This is a minibinder for a transcriptional regulator from Candidatus Bathyarchaeota, developed one mutation at a time.

Target: MPEEGIILSEHKQRADIIRRLARIEGHVGGVKRMVEGDKDCPAILLQIAAVRAALGKVSQIILEDHIETCVVKAVKEGKEAEAVRELKEAIARFF
Starting binder: GVTRRERERNAITAKAVDTYFEIARQNGFSPDDMQEMVDDYVAKFPESEADFARRHLADLIEAA

Backbone model:
């Protein structure tokens, strides 16, 4: 029943990522309104920091899901060295 | 000393949470959504500062 487990995992992860991105979109809209309203620069920068932290969490979730998928497939197919190399490249590109 | 530095950091964090709370209410975010965002914001903070931020948000939600 790998298809059932994959479908459930994919639905849960994708839905969570979409929900988080929707919140980030609303938060960015709030920051835009702060700029339009001439709010204090430090207050705006603190909100930008919060938006960056929220995007960082989304990136972490996506990367962790990719790591799990790559490692599981590599172990099943006996290509562990290639999977490690690909993961190192992906980490280097995003961090 | 240490108490003064903690108050200063907590004041900055409280201001960030206050501002986020106003934005979150304007967008209709649920309390659970707000808590998740604050958890992400403070994920790399020292534990005491992270706890302050979460308690501050909880107080704002209760007062609203």
């Amino acid at each position: 029943m790998p298809e059932e487990g994959i479908i459930l995992s994919e639905h849960k992860q994708r839905a969570d990522i979409i929900r988080r991105l929707a919140r980030i979109e609303g938060h960015v809209g709030g920051v835009k309104r702060m700029v339009e309203g001439d709010k204090d620069c430090p207050a705006i920068l603190l909100q930008i920091a919060a938006v960056r932290a929220a995007l960082g969490k989304v990136s972490q979730i996506i990367l962790e899901d990719h790591i799990e998928t790559c490692v599981v497939k590599a172990v099943k197919e006996g290509k562990e060295a290639e999977a490690v190399r690909e993961l190192k490249e992906a980490i280097a590109r995003f961090f | 000393g240490v108490t003064r530095r903690e108050r200063e950091r907590n004041a900055i964090t409280a201001k960030a949470v206050d501002t986020y709370f106003e934005i979150a209410r304007q967008n209709g975010f649920s309390p659970d959504d707000m808590q998740e965002m604050v958890d992400d914001y403070v994920a790399k903070f020292p534990e005491s500062e992270a706890d302050f931020a979460r308690r501050h948000l909880a107080d704002l939600i209760e007062a609203a």

Every structure and outcome below is a prediction model's view of the interface; none of it was measured in a lab.

## E36R

How does E36R, a charge swap on the binder's helix 2, change affinity for the target?

Result: It probably lowers it. The mutant is predicted to bind worse than the starting design, which stays the current lead.

In the starting design, the binder's E36 forms salt bridges with the target's R19, R20 and R23 and packs against R20. Its one awkward neighbor is the target's D16, which is also negative. With arginine there, the model no longer settles on a reliable placement for the side chain. The likely reason is charge: a positive group now faces three positive ones.

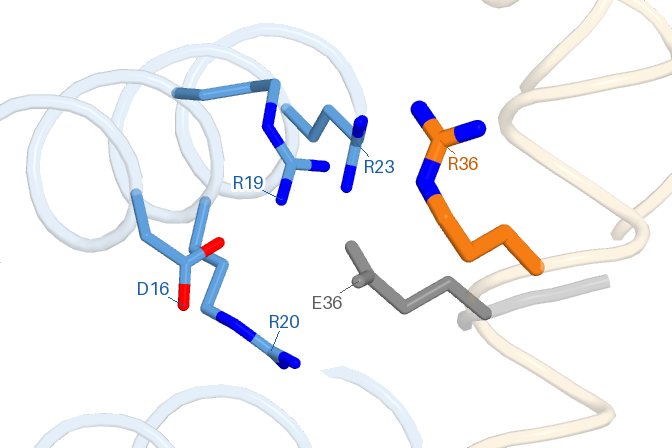
E36R in orange over the original glutamate in gray, laid onto the earlier design's pose, with the target's D16, R19, R20 and R23 in blue. Only one of the repeated predictions is pictured each time, with dashes for its possible hydrogen bonds; the text follows the consensus of the predictions, so the two can differ.

## Y20I

Good or bad for binding: Y20I, in the middle of the binder's helix 1?

Result: Good, and by a large margin in the prediction. This mutant becomes the current lead.

Y20 packs on the target's H27. The isoleucine gives that up and rests on A50 instead. Nearby, the binder's D33 gains a salt bridge with R19, M37 now packs on R23, and E36 shifts its packing from R20 to R23 and moves clear of D16. A smaller, purely greasy side chain plausibly suits the small alanine better than a bulky ring with a polar hydroxyl, though the changes around it may matter as much.

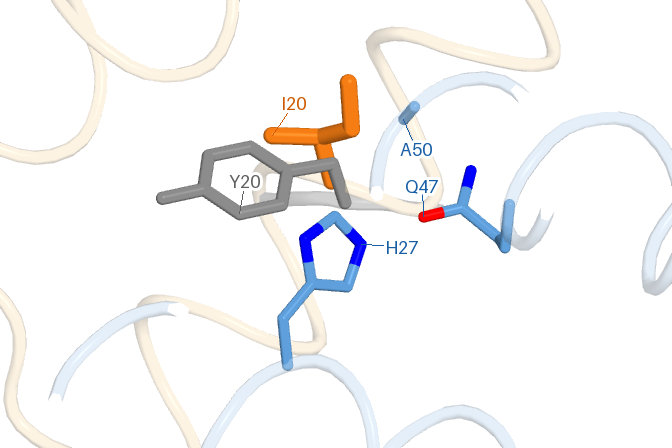
Y20I, with the target's H27, Q47 and A50.

## A16L

If the binder carried A16L, one turn before position 20 on helix 1, would its binding to the target get stronger?

Result: No, it would weaken instead, and the predicted loss is large. The current lead, with Y20I, stays.

Position 16 itself looks unchanged: alanine and leucine both pack on the target's L46, and the binder's backbone here keeps its hydrogen bond to Q47. The losses are elsewhere. I20 no longer packs on A50, and the N27 side chain loses its hydrogen bond to the backbone of G26. Leucine is much larger than alanine, so it may be crowding its surroundings, but the contacts alone don't prove it.

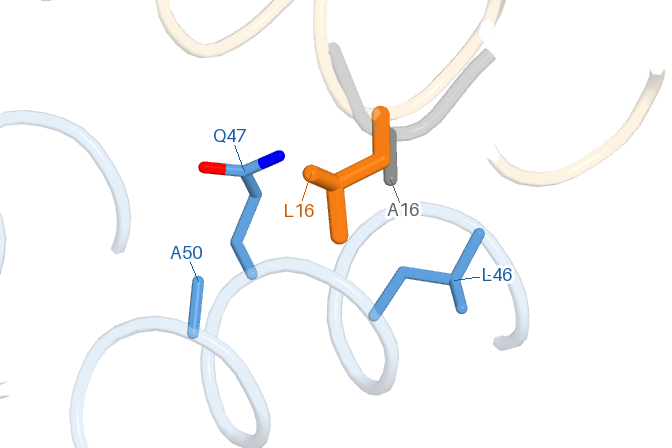
A16L, with the target's L46, Q47 and A50.

## E36H

Assess whether E36H, a second mutation at this helix 2 position, damages binding to the target.

Result: It doesn't; binding is predicted to be stable. With no gain to carry forward, the current lead is kept.

That is surprising on paper. Histidine still packs on the target's R23, but the salt bridges to R19, R20 and R23 are gone. So are I20's packing on A50, D33's salt bridge with R19 and M37's packing on R23. The contacts don't explain why so much can be lost at so little predicted cost. One difference from E36R is that histidine is often uncharged near neutral pH, so it need not repel the arginines as strongly.

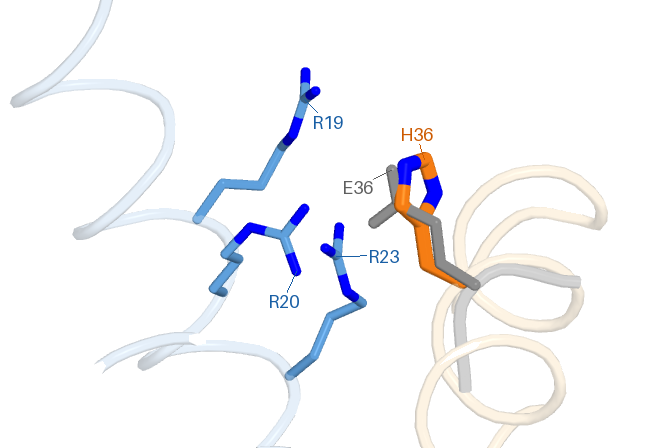
E36H, with the target's R19, R20 and R23.

## Y41V

I wonder if you could help me understand the effect of Y41V, near the end of helix 2, on how well the binder recognizes the target.

Result: Recognition suffers, with a large predicted drop. The current lead is unchanged.

The binder's Y41 lays its ring against the target's A49 and A50. Valine is greasy too, but much smaller and not aromatic, and the model finds no dependable arrangement for it. The likely problem is lost size: valine has less surface to cover the two alanines.

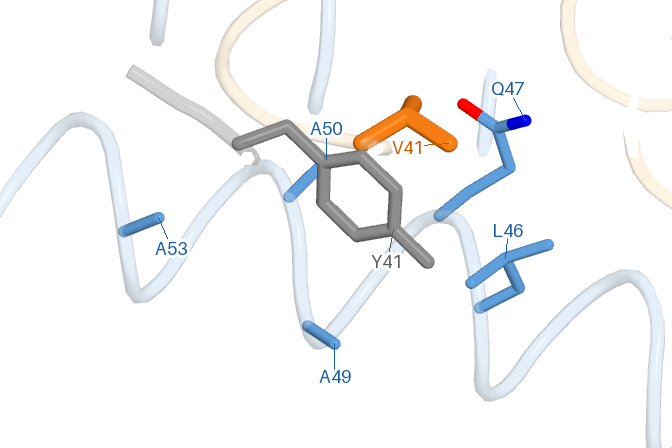
Y41V, with the target's L46, Q47, A49, A50 and A53.

## D40E

If D40E, also on helix 2, were the only difference from the current lead, would binding remain the same?

Result: Yes, it is predicted to remain about the same, so the mutation isn't carried forward.

D40 makes salt bridges with the target's R20 and R23 and packs on A54 and K57. Glutamate keeps both salt bridges and the packing on K57, losing only the touch on A54. Both residues are negatively charged, and that shared charge probably accounts for the tie.

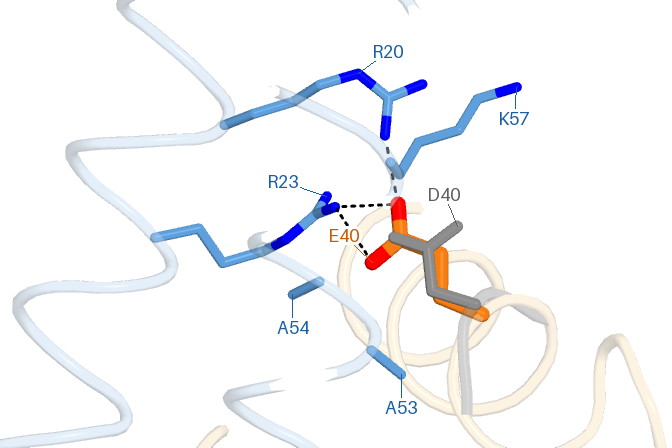
D40E, with the target's R20, R23, A53, A54 and K57.

## M37Q

How does M37Q, facing the target from helix 2, change affinity?

Result: It probably lowers it, and by a lot. The current lead stays.

M37 packs on the target's R23 and H27. Glutamine is similar in length but polar, and it keeps only a faint contact with H27. Around it, I23 stops packing on Q47, while E36 packs on R20 again and drifts back toward the like-charged D16. The inference is that this spot wants a greasy side chain, since length barely changes here.

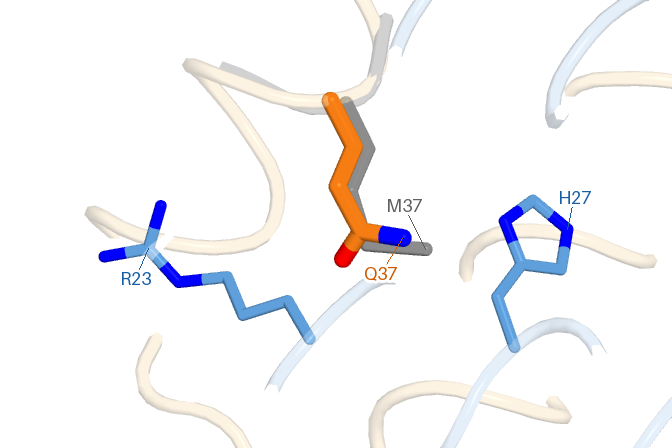
M37Q, with the target's R23 and H27.

## M37W

Good or bad for binding: M37W, the same position with a large aromatic?

Result: Bad, with a large predicted loss. The current lead holds.

Tryptophan is hydrophobic, so greasiness isn't what's missing. Yet the model can't place it with any certainty, and the methionine's packing on R23 and H27 has no reliable replacement. Tryptophan's bulk is the natural suspect, though an uncertain pose gives little detail to argue from.

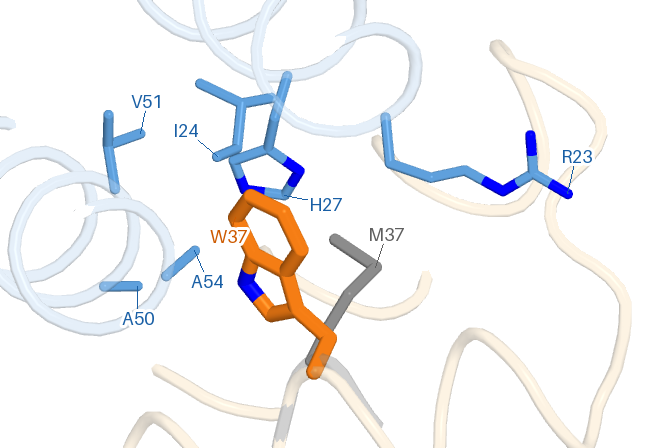
M37W, with the target's R23, I24, H27, A50, V51 and A54.

## T19G

If the binder carried T19G, on helix 1 beside the mutated position 20, would its binding to the target get stronger?

Result: Yes, it is predicted to get stronger, by a clear though not dramatic step. This mutant becomes the current lead, now carrying Y20I and T19G.

At position 19 itself there is only loss: threonine packs on the target's M34 and Q47, while glycine has just a slight contact with Q47. The gains are next door. The backbone at I20 picks up a hydrogen bond to Q47, and the N27 side chain gains one to R33. Removing the side chain may let the helix sit better here. Glycine usually makes helices less stable, though, so this is no general recipe.

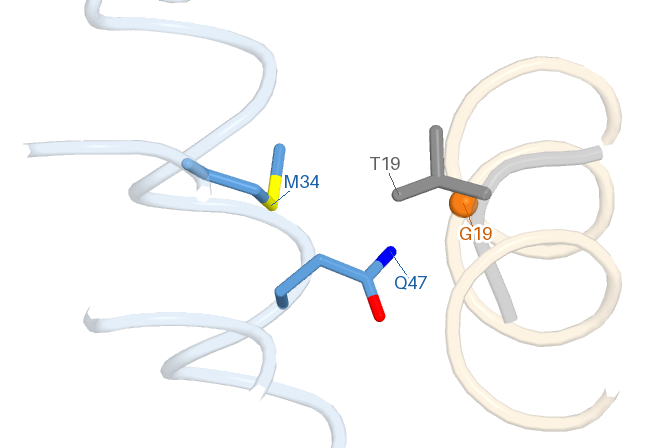
T19G, with the target's M34 and Q47.

## D40M

Assess whether D40M, which trades a charge for a greasy side chain on helix 2, damages binding to the target.

Result: It does; binding is predicted to suffer badly. The current lead is kept.

Methionine still packs on the target's A54 and K57, as aspartate does. What it can't do is form the salt bridges with R20 and R23. The I20 backbone hydrogen bond to Q47 and E36's salt bridge with R19 disappear as well. Since the packing survives, the missing negative charge is the likeliest culprit.

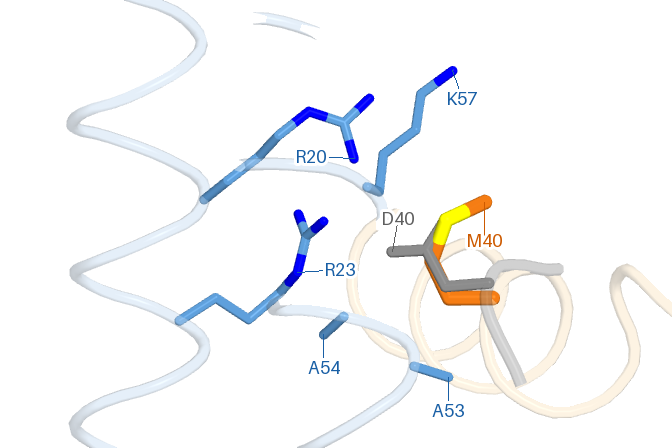
D40M, with the target's R20, R23, A53, A54 and K57.

## K44G

I wonder if you could help me understand the effect of K44G, in a loop after helix 2, on how well the binder recognizes the target.

Result: Recognition looks essentially the same in the prediction, and the current lead stays as it is.

Neither the lysine nor the glycine has a lasting contact with the target. With no interaction to lose, a neutral outcome is what you'd expect.

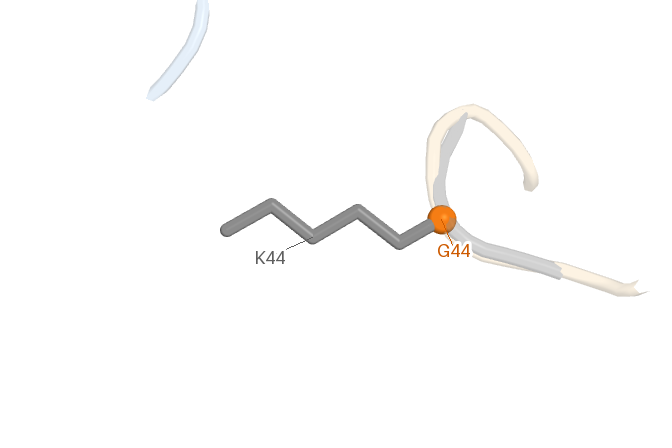
K44G, with no target residue close enough to be drawn.

## I12T

If I12T, toward the start of helix 1, were the only difference from the current lead, would binding remain the same?

Result: Yes, it is predicted to remain about the same. The mutation isn't carried forward.

Isoleucine and threonine both pack on the target's L46. The only other change is that the binder's D40 no longer packs on A54. The two side chains are similar in size, which may be enough to keep this contact.

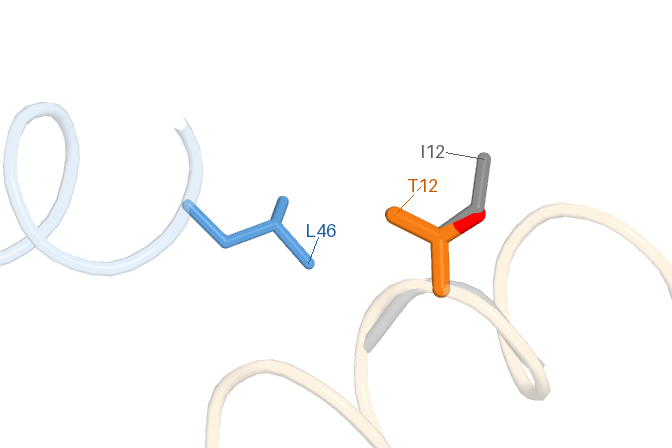
I12T, with the target's L46.

## I23A

How does I23A, a trim on helix 1, change affinity for the target?

Result: It probably lowers it. The mutant is predicted to be worse, and the current lead stays.

I23 packs on the target's H27, G30 and Q47. Alanine is too short to do the same and keeps only a marginal contact with H27. N27 also loses its hydrogen bond to R33, and F29 stops packing on G26. Lost greasy surface is the simplest explanation.

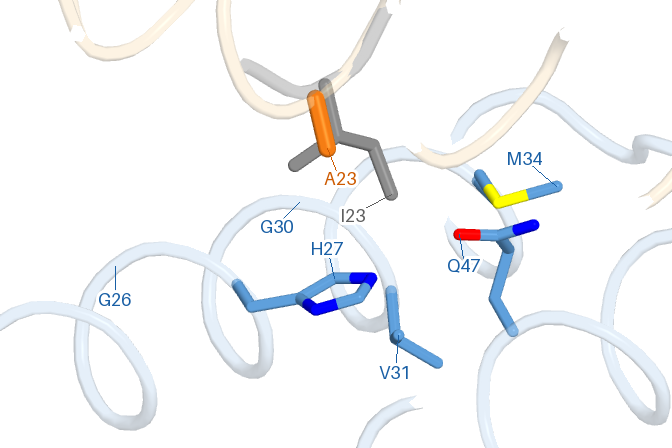
I23A, with the target's G26, H27, G30, V31, M34 and Q47.

## M37W, with T19G in place

Good or bad for binding: M37W again, now tested on the lead that carries T19G?

Result: Bad, again with a large predicted loss, so the current lead keeps its methionine.

This time the model does place the tryptophan, packed on R23, I24, H27, A50, V51 and A54 of the target. That is broader contact than methionine has, yet the prediction is still poor. Meanwhile, F29 leaves G26, and E36 swaps its packing and salt bridge with R23 for packing on R20, close to D16. The ring is probably too big to fit without disturbing its neighbors.

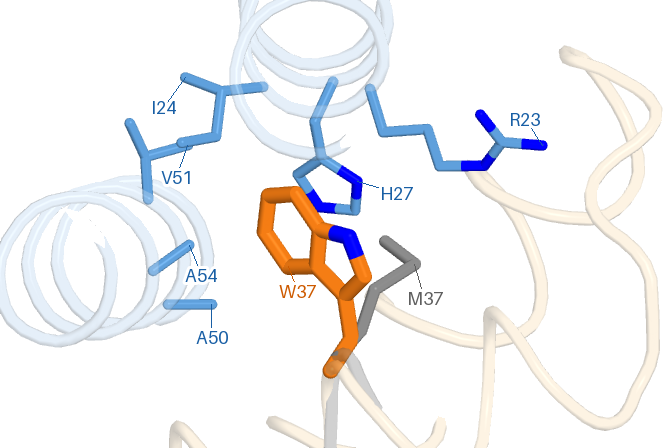
M37W on the newer lead, with the target's R23, I24, H27, A50, V51 and A54.

## I12F

If the binder carried I12F, a larger side chain on helix 1, would its binding to the target get stronger?

Result: No, binding is predicted to stay about the same, and the current lead is retained.

Phenylalanine keeps only a weak contact with the target's L46. The binder's K15 gains a salt bridge with the target's own D40 and packs on P42 and A43, while N27 loses its hydrogen bond to R33 and the binder's D40 its packing on A54. These gains and losses may roughly cancel.

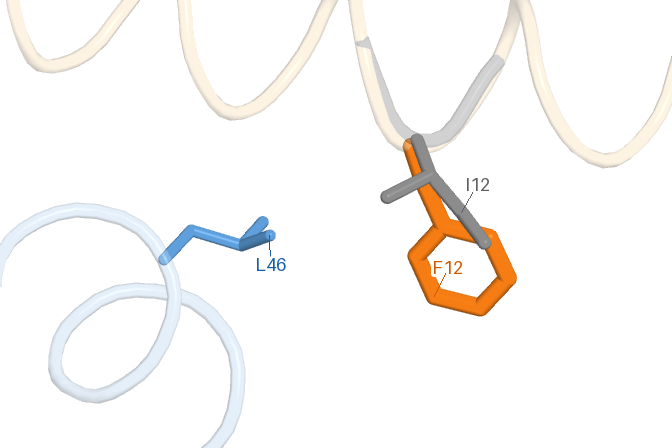
I12F, with the target's L46.

## D40H

Assess whether D40H, on helix 2, damages binding to the target.

Result: It does; the predicted loss is large, and the current lead is unchanged.

Histidine can't supply the negative charge that pairs with the target's R20 and R23, and the model finds no trustworthy position for it. As with D40M, losing that charge is the likely reason.

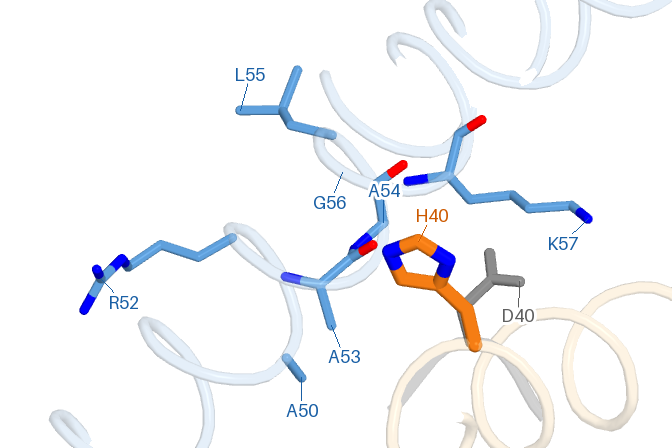
D40H, laid onto the earlier design's pose, with the target's A50, R52, A53, A54, L55, G56 and K57.

## The overall best

The best design is the starting binder with Y20I and T19G, predicted to bind far better than the start.

Final binder: GVTRRERERNAITAKAVDGIFEIARQNGFSPDDMQEMVDDYVAKFPESEADFARRHLADLIEAA

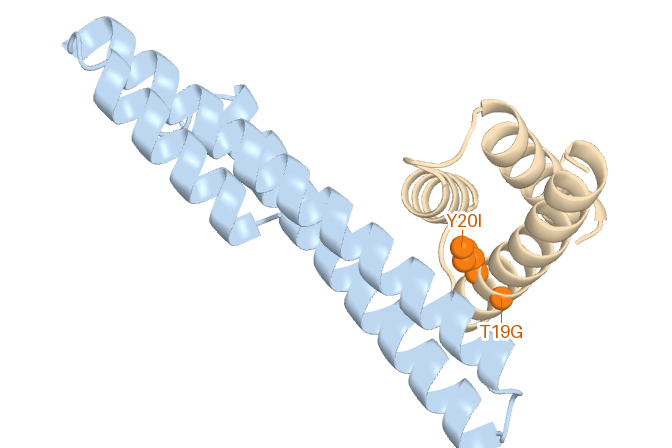
The whole complex, target in pale blue and binder in pale orange, with the side chains that differ from the start shown as orange spheres.

## What this target wants from a binder

The predictions favor two binder helices that pair greasy contacts with negative charge.

On helix 1, position 23 favors a side chain with isoleucine's bulk over alanine. Position 20 does better with isoleucine than tyrosine, and position 16 favors small alanine over leucine. Glycine beats threonine at 19, for reasons the contacts only partly explain. Position 12 is forgiving: isoleucine, threonine and phenylalanine come out about equal.

On helix 2, position 40 wants a negative charge facing the target's R20 and R23. Aspartate and glutamate both serve, while methionine and histidine fail. Position 37 favors methionine, greasy but slender, over polar glutamine or bulky tryptophan. Position 41 favors tyrosine's broad ring over valine.

Position 36 needs a more careful reading. Glutamate forms salt bridges there, but histidine does about as well without them, so what the predictions support is avoiding arginine rather than insisting on a negative charge.

The things to avoid, then, are positive charge facing the arginines, extra bulk at 16 or 37, and trimming at 23 or 41. More contact isn't a goal in itself, either: tryptophan at 37 touches more of the target and is still predicted to bind far worse.